The target is a YtkA-like domain-containing protein from Candidatus Woesebacteria, and the sequence used may be one domain of it. Its binding site is a face of β-strands and adjoining loops, against which a 63-residue minibinder lays two helices. The structures and binding effects described here all come from prediction, and none is measured.

Target sequence: MKSLRRYYIFIIFLGVLVGLTLVRRDQYMRSLAQTPADVGTVKVLTEKLEGKENVSRINVMFRTGTAQDKVEAISSLAMRIYIKGQDSASLQIVDKGANESDKIEISSELPVGEWRFPVNFVTKNEDGIVIDFAAINITKDGYLSSEYRKLATFYIKNDKEESDFDLTFDNELSFMYSKRRPTTNIWDATK

Starting binder: MSELAKKLRKALIEIIIIFGEMRDSSDGDDDDREEIRARAKQFMEYVEKLADDDPSFESARRR

Predicted complex (target, then binder):
Amino acid sequence: MKSLRRYYIFIIFLGVLVGLTLVRRDQYMRSLAQTPADVGTVKVLTEKLEGKENVSRINVMFRTGTAQDKVEAISSLAMRIYIKGQDSASLQIVDKGANESDKIEISSELPVGEWRFPVNFVTKNEDGIVIDFAAINITKDGYLSSEYRKLATFYIKNDKEESDFDLTFDNELSFMYSKRRPTTNIWDATK
Amino acid sequence: MSELAKKLRKALIEIIIIFGEMRDSSDGDDDDREEIRARAKQFMEYVEKLADDDPSFESARRR
């Protein structure tokens, strides 16, 4: 009779141990989710070009959903980018040939003929550079990508090598609209 | 008219053409036409916001 009680104690202890293991694993998984992972739908990749210390390549990356949210097809995207430096007059947007450009390069990763780009402007004013870019997907199903894809590329030349530039999105003018839910904006460039 | 204002006017015309072509090719489903109209409205509002932020538009409008 007492040996049966010892088995109950052992089973309870084993259950507690398994329960603690599951709790610790859940805490670890929540800790990974709280790590500053990229949870946005838009991000910028900046690299300095080899042999050109004063030129940086900017790749604007996008996806149509996050790891925590459903991946949604989008019908359209628009963005405004501000580029400022300590001396904004020393900044310019250039093309691959290092000539000043009034537009940005559209990525070849986008399906040919499925997009229209009615807005693609680079404007230089007293405060810096403003980029306005808008894209419309004309297909019935829209565009869907669970992974980051290149949307656009541009090059920032700074005549003053010792000064840097700051690149920010205007999240009030920028949008990424769902195909199936027309008023749902999934634009998220914050980190 | 400023260079930005010319670009915005051209963009507005292109947006109208794009959504017009999408509507014409939609096979006449009421839900598709309503979506296209909502999209056109979203882009018209977007272009208006770009125009409102341009100091040259403000100056021309006041004249």
């Amino acid at each position: 009779m007492k040996s049966l009680r010892r088995y109950y104690i052992f089973i309870i202890f084993l259950g507690v141990l398994v329960g603690l293991t599951l709790v610790r694993r859940d805490q670890y998984m929540r800790s990974l989710a709280q790590t500053p992972a990229d949870v946005g739908t838009v991000k910028v990749l900046t690299e300095k070009l080899e042999g050109k210390e004063n030129v940086s390549r900017i790749n604007v990356m996008f996806r149509t959903g996050t790891a925590q949210d459903k991946v949604e097809a989008i019908s359209s995207l628009a963005m405004r980018i501000y580029i400022k430096g300590q001396d904004s007059a020393s900044l310019q947007i250039v093309d691959k040939g290092a000539n000043e450009s009034d537009k940005i390069e559209i990525s070849s990763e986008l399906p040919v003929g499925e997009w229209r780009f009615p807005v693609n402007f680079v404007t230089k004013n007293e405060d810096g550079i403003v980029i306005d870019f808008a894209a419309i997907n004309i297909t019935k199903d829209g565009y869907l990508s669970s992974e980051y894809r290149k949307l656009a590329t541009f090059y920032i030349k700074n005549d003053k090598e010792e000064s840097d530039f700051d690149l920010t999105f205007d999240n009030e003018l920028s949008f990424m609209y769902s195909k199936r839910r027309p008023t749902t904006n999934i634009w998220d460039a914050t980190k | 008219m400023s260079e930005l204002a010319k670009k915005l006017r051209k963009a507005l015309i292109e947006i109208i053409i794009i959504f017009g072509e999408m509507r014409d090719s939609s096979d006449g489903d009421d839900d598709d036409r309503e979506e296209i109209r909502a999209r056109a409205k979203q882009f018209m509002e977007y272009v208006e916001k770009l125009a409102d932020d341009d100091p040259s538009f403000e100056s021309a409008r006041r004249r």

Residues numbered up to 63 are the binder's, and all those cited with higher numbers are the target's. Binder helix 1 runs past target Phe121, Pro118 and Ile136, while helix 2 crosses Ser75, Ala78, Leu173 and Phe175. Each variant is built on and compared with the working design, the best so far, which is initially the starting binder.

The first variant combines L8Y in helix 1 with Y46F and L50Y in helix 2. Leu8 rests on target Phe121, Tyr46 covers Ala78, Ala134 and Phe175, and Leu50 meets Asp132. The variant is expected to be a much weaker binder. Tyr8 only grazes Phe121, Phe46 trades Ala134 for Met79 and Leu173, and Tyr50 adds Arg80. The new tyrosines may fit the leucine sites poorly, although the swaps cannot be separated.

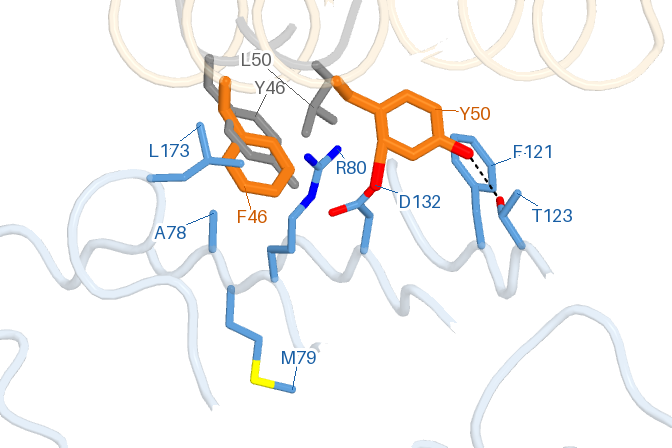
Y46F and L50Y near target Ala78, Arg80, Asp132 and Leu173, with old side chains gray, new ones orange and target residues blue. Dashes in these pictures mark polar contacts in a single prediction; the text goes by what most predictions agree on, which may be fewer bonds.

F19Q and K49Y replace a helix 1 ring lying against target Ile136 and a helix 2 lysine touching Leu173. A much weaker binder is expected. Gln19 makes no lasting contact, and Tyr49 finds no partner beyond Leu173. Losing the nonpolar cover over Ile136 is a plausible cost.

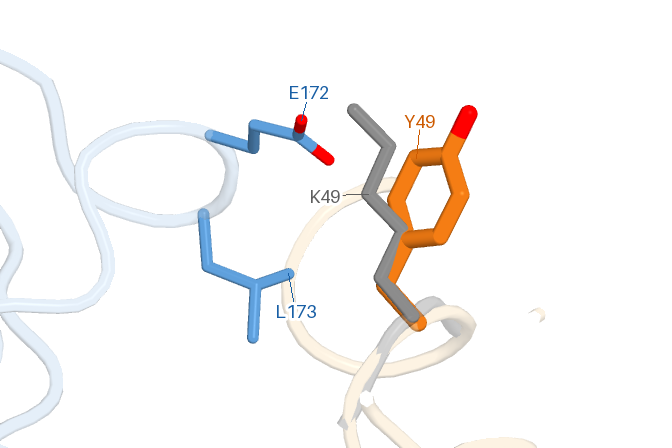
K49Y beside target Glu172 and Leu173.

E35T and L50Y alter Glu35, which forms a salt bridge with target Lys179, and Leu50, next to Asp132. This pair is expected to make a far weaker binder. Thr35 touches Lys179 and Pro182 but has no charge to pair, though binder Asp32 now bridges to Lys179. Tyr50 lies against Arg80 and Leu173. Its presence in two poor variants suggests that the ring is unsuitable here.

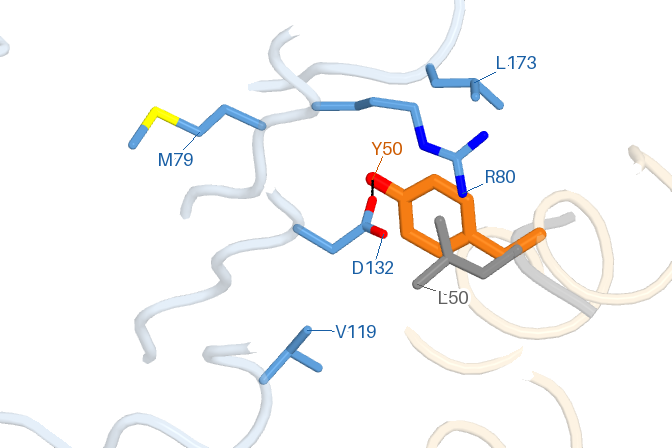
L50Y among target Arg80, Asp132 and Leu173.

L4F, L8F and L50R replace the helix 1 leucines on target Phe121 and the leucine beside Asp132. The result is expected to be a weaker binder. Phe4 makes only glancing contacts, while Phe8 spreads over Val119, Phe121 and Asp132. Arg50 pairs with Asp132 and hydrogen-bonds to the Leu173 backbone, but repulsion from nearby Arg80 may offset this. Binder Lys7 also loses its salt bridge to Asp102.

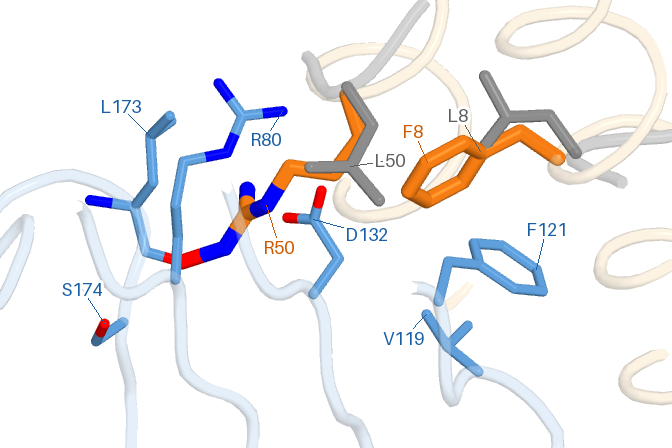
L50R and L8F near target Arg80, Val119, Phe121 and Asp132.

E35W and K49W put tryptophans in place of the helix 2 residues that meet target Lys179 and Leu173. The variant is expected to be a much weaker binder. Trp35 touches Ser75 and hydrogen-bonds to the Lys179 backbone, but the salt bridge is gone, and Trp49 reaches only Leu173. Bulk appears to be a poor substitute for charge at these sites.

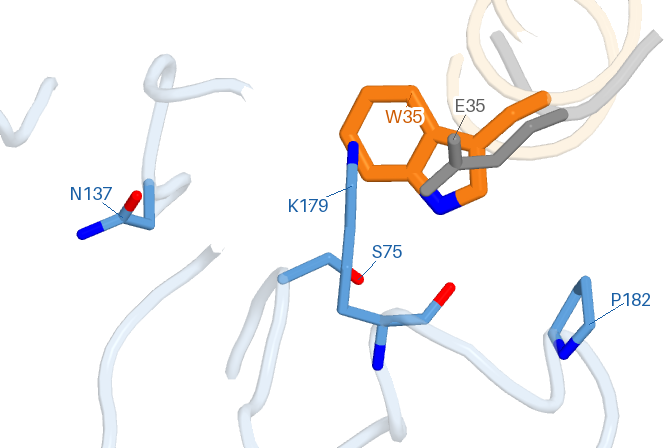
E35W near target Ser75, Lys179 and Pro182.

D32R and Y46F change Asp32, which just brushes target Lys140, and Tyr46, over Ala78, Ala134 and Phe175. This variant is expected to be a stronger binder and becomes the working design. Arg32 hydrogen-bonds to the Ile138 backbone and rests against Lys140, despite the nearby positive charge of Lys179. Phe46 adds Met79 and Leu173, and binder Arg39 moves its backbone hydrogen bonds to Ser75 and Asn137. Either the longer reach of arginine or the wider nonpolar contact could contribute.

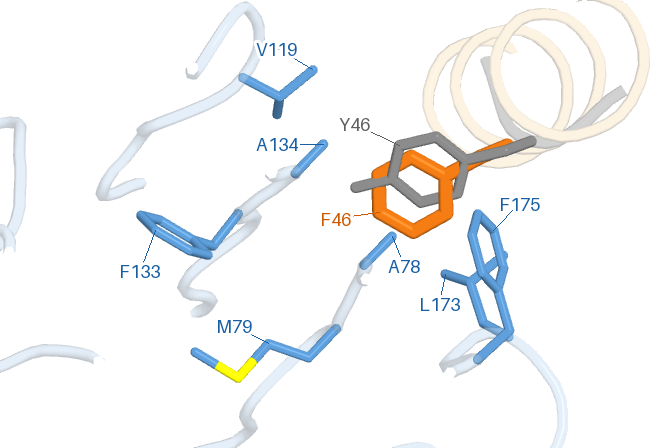
Y46F among target Ala78, Met79, Ala134, Leu173 and Phe175.

I15V, E35D and F46E affect Ile15 on target Pro118, Glu35 at Lys179 and Pro182, and Phe46 in the patch around Ala78 and Phe175. A far weaker binder is expected. The prediction finds no reliable placement on the target, so new contacts cannot be assigned. A carboxylate on that nonpolar patch is a likely liability, and the shorter side chains may add to it.

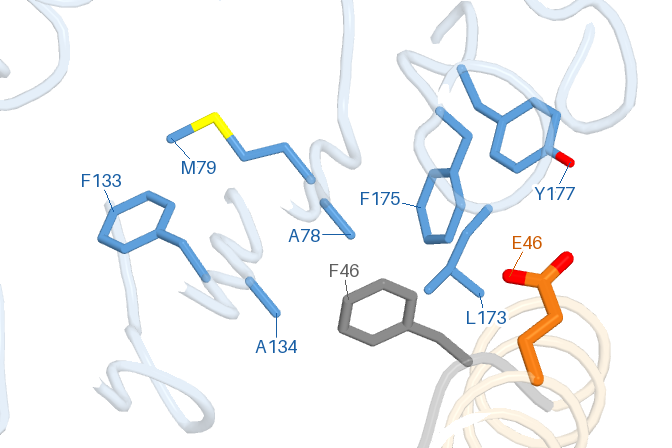
F46E, laid onto the earlier design's pose, near target Ala78, Ala134 and Phe175.

Q42N and F43Q change neighbors in helix 2. Gln42 touches target Tyr177 and hydrogen-bonds to the Pro182 backbone, while Phe43 contacts Ser76, Ala134, Ala135, Ile136 and Phe175. The variant is expected to be a much weaker binder, and its binding mode is uncertain. Glutamine probably cannot replace the ring on this largely hydrophobic surface, and asparagine may fall short of Pro182.

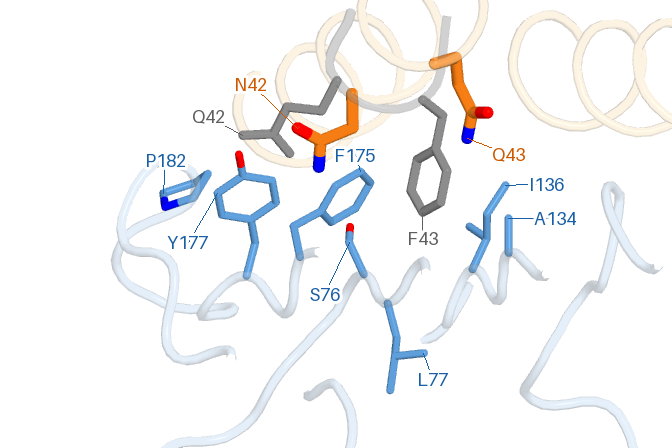
F43Q and Q42N, laid onto the earlier design's pose, near target Ile136, Phe175, Tyr177 and Pro182.

E14F, F19V and F46R replace residues touching target Pro118, Ile136 and the Ala78 patch, respectively. Together they are expected to give a far weaker binder. No dependable complex emerges. Arginine, like glutamate, probably suits the nonpolar surroundings of position 46 badly, and valine offers Ile136 less surface.

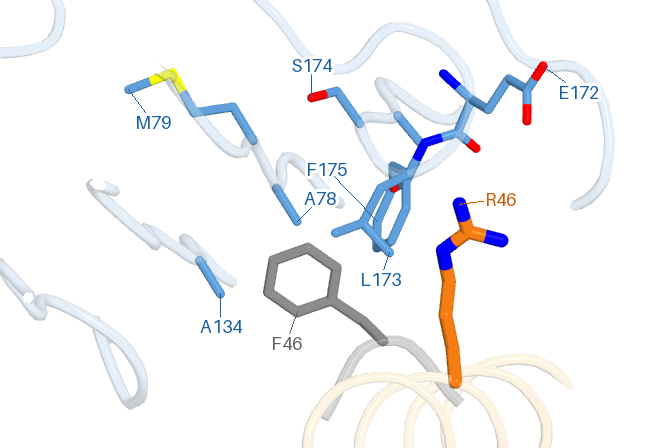
F46R, laid onto the earlier design's pose, near target Ala78, Leu173 and Phe175.

L4Y, F46Y and R63N come next. Leu4 now only skims target Phe121 and Thr123, Phe46 occupies the Ala78 patch, and the terminal Arg63 has no regular partner. The variant is expected to be a stronger binder, and all three swaps enter the working design. Tyr4 lies against Phe121 and hydrogen-bonds to Arg80 and Asp132, which the phenylalanine tried earlier could not do with its side chain. Tyr46 resumes its original contacts, and Asn63 stays free. The binder also repositions, bringing Asp53 into a backbone hydrogen bond with Arg80 and Pro55 onto Thr123. The Tyr4 hydroxyl is an attractive explanation, though it is not tested alone.

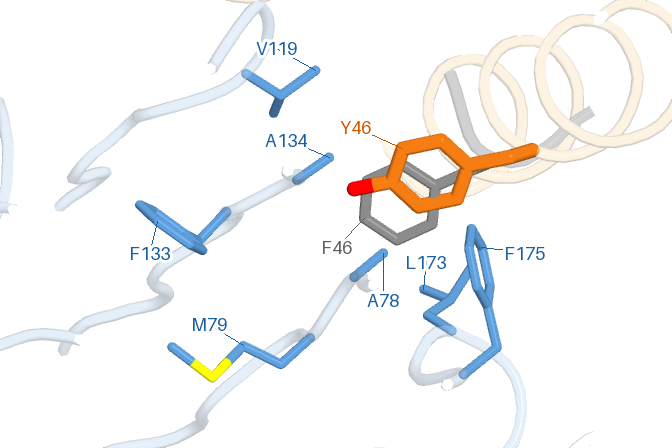
F46Y among target Ala78, Ala134 and Phe175.

D29N, R32E and R39Q alter a polar cluster. Loop residue Asp29 pairs with target Lys140, Arg32 hydrogen-bonds to the Ile138 and Thr139 backbone, and Arg39 bonds to Ser75, Ser76 and Asn137. The variant is expected to be about as strong a binder, and the working design stands. Asn29 lets go, while Glu32 and Gln39 simply touch Lys140 and Ser75. The lost bonds may be worth little in competition with water, or relief of the repulsion between Arg32 and Lys179 may compensate.

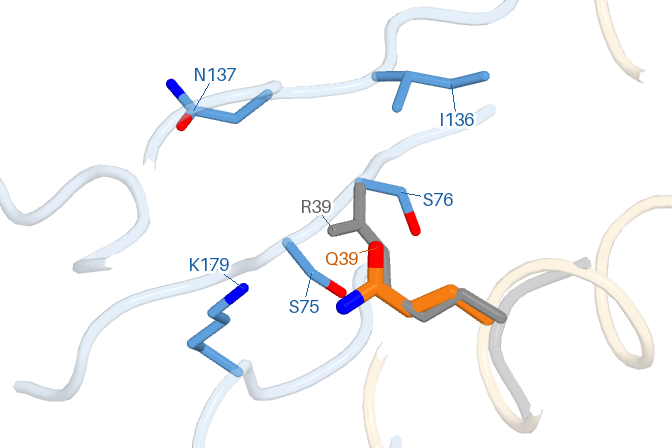
R39Q near target Ser75, Ser76 and Asn137.

K7W, Q42W and K49F place rings where Lys7 meets target Phe121, Gln42 meets Tyr177 and Pro182, and Lys49 meets Leu173. A weaker binder is expected. Trp7 extends to Val119 and Asn120, Trp42 lies on Phe175 and Tyr177, and Phe49 keeps Leu173. The added surface apparently fails to repay the losses, which include the hydrogen bond to Pro182 and the contact of binder Leu50 with Leu173.

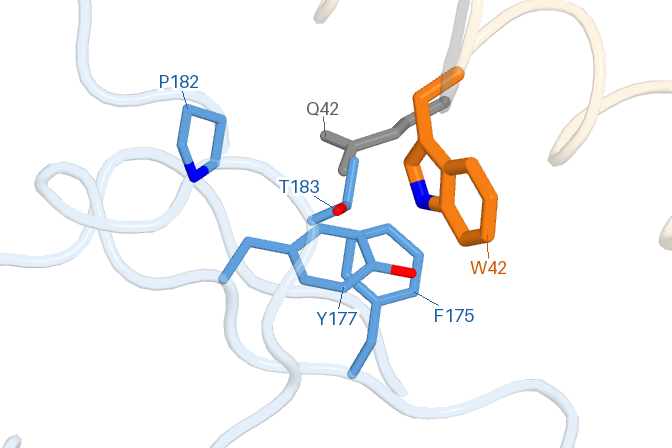
Q42W near target Phe175, Tyr177 and Pro182.

I15V, I18V and P55Y change Ile15 on target Pro118, Ile18 across Arg116, Pro118 and Ile136, and the loop residue Pro55, which touches Thr123 and Val130 and makes a backbone hydrogen bond with Asn125. This set is expected to yield a weaker binder. Val15 retains Pro118, but Val18 loses it, Tyr55 disengages, and the binder sits differently. Thinner packing and the lost loop contacts could both matter.

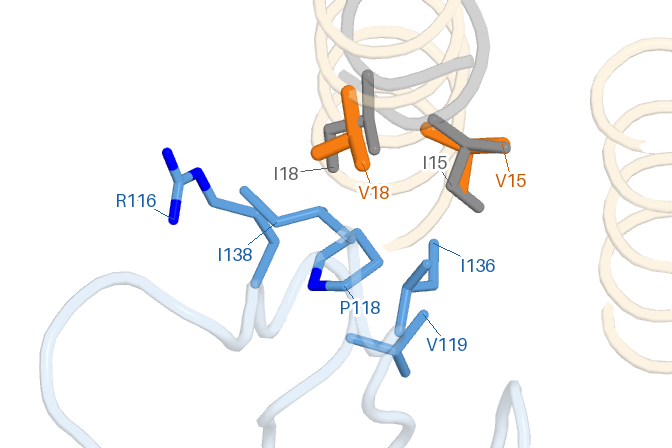
I18V and I15V near target Arg116, Pro118 and Ile136.

A38Q and F43Q replace Ala38, in marginal contact with target Pro182, and Phe43, against Ser76, Ile136 and Phe175. The variant is expected to be a much weaker binder. It cannot be placed with confidence, and removal of the Phe43 ring is again the likelier cause.

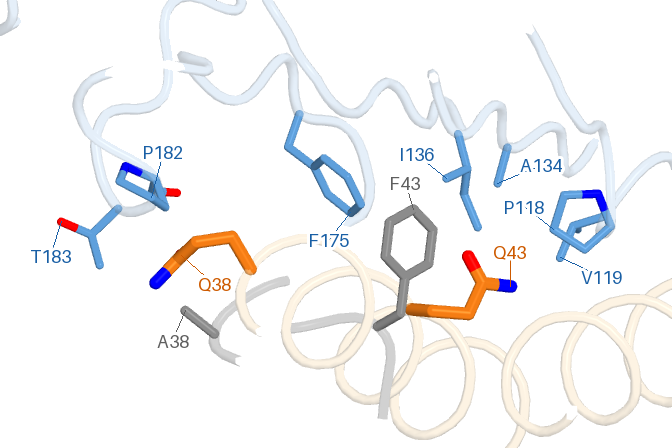
F43Q and A38Q, laid onto the earlier design's pose, near target Ile136, Phe175 and Pro182.

V47L and D54G concern a helix 2 residue and a loop residue, neither consistently touching the target. The variant is expected to be an equally strong binder and is not carried forward. The binder settles differently, with Leu47 grazing target Val119 and Gly54 taking over the backbone hydrogen bond to Arg80 from Asp53. Gains and losses seem to balance.

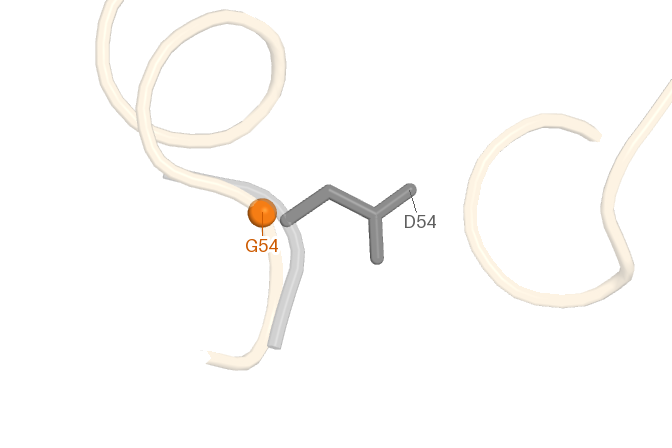
D54G, with no target residue close enough to be drawn.

F43Q and D53N change the ring on target Ile136 and Phe175 and the loop aspartate that has a backbone hydrogen bond with Arg80, touches Leu173 and lies near the similarly charged Asp170. A far weaker binder is expected. As with the earlier Gln43 variants, no trustworthy placement is found, which points to the shared swap.

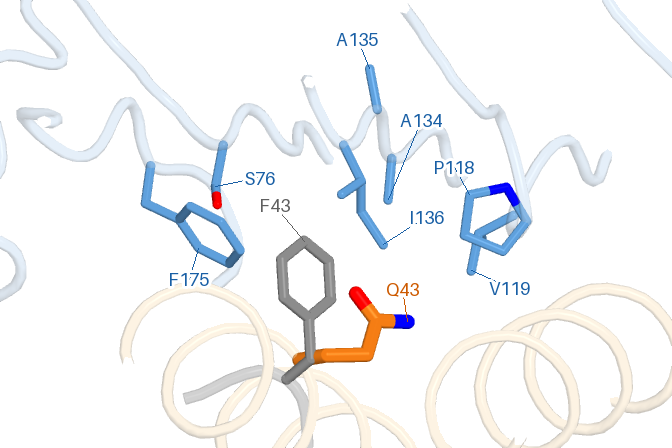
F43Q, laid onto the earlier design's pose, near target Ser76, Ile136 and Phe175.

F19Y, L50V and D53N modify Phe19 on target Ile136, Leu50 on Leu173, and Asp53 beside Arg80. The variant is expected to be a comparable binder, leaving the working design in place. Tyr19 still covers Ile136, Val50 makes only light contacts, and Asn53 keeps its partners without the charge near Asp170. That D53N is tolerated here further implicates F43Q in the preceding result.

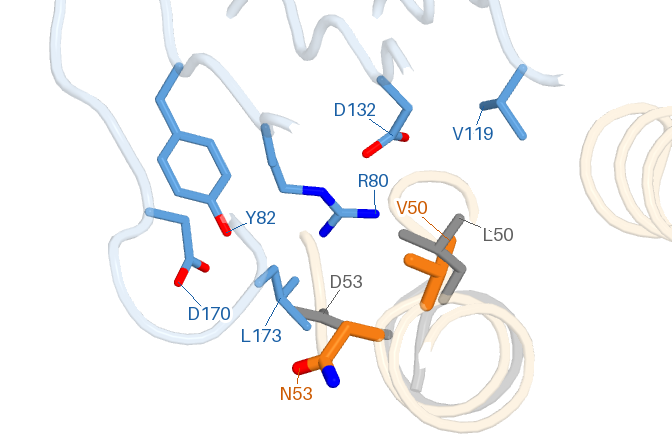
D53N and L50V near target Arg80, Asp132, Asp170 and Leu173.

The best design overall carries L4Y, D32R and R63N, with position 46 back at tyrosine. It has a confidently predicted interface and is expected to be a stronger binder than the start.

Final binder: MSEYAKKLRKALIEIIIIFGEMRDSSDGDDDRREEIRARAKQFMEYVEKLADDDPSFESARRN

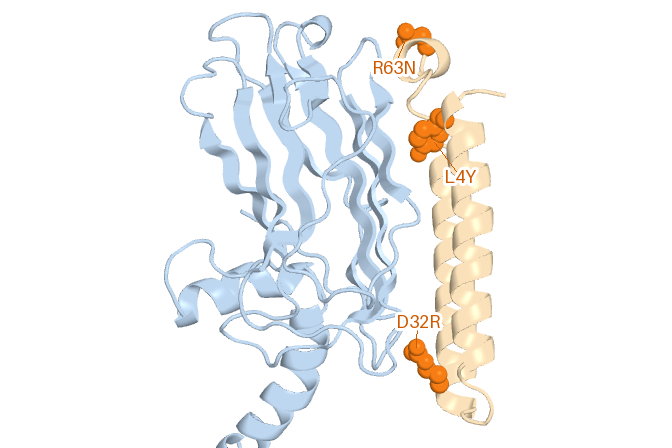
The final complex, with the target pale blue, the binder pale orange and side chains that differ from the start as orange spheres.

The predictions favor an aromatic center on helix 2, with Phe43 against target Ile136 and Phe175, and Tyr or Phe at position 46 over Ala78 and Ala134. On helix 1 they favor Phe or Tyr at 19, isoleucines at 15 and 18 near Pro118, and Tyr4 reaching Arg80 and Asp132. Toward the edges, Glu35 paired with Lys179, Gln42 at Pro182, Leu or Val at 50, and Pro55 appear worth keeping. Arg32 arrives with an improvement, but it, Asp29 and Arg39 can be exchanged together with little predicted effect.

The predictions disfavor glutamine at 43 most consistently, along with a charge at 46, loss of the ring at 19, aromatic residues at 8 or 49, and Tyr or Arg at 50. Because every variant carries several swaps, these preferences are inferences from combinations.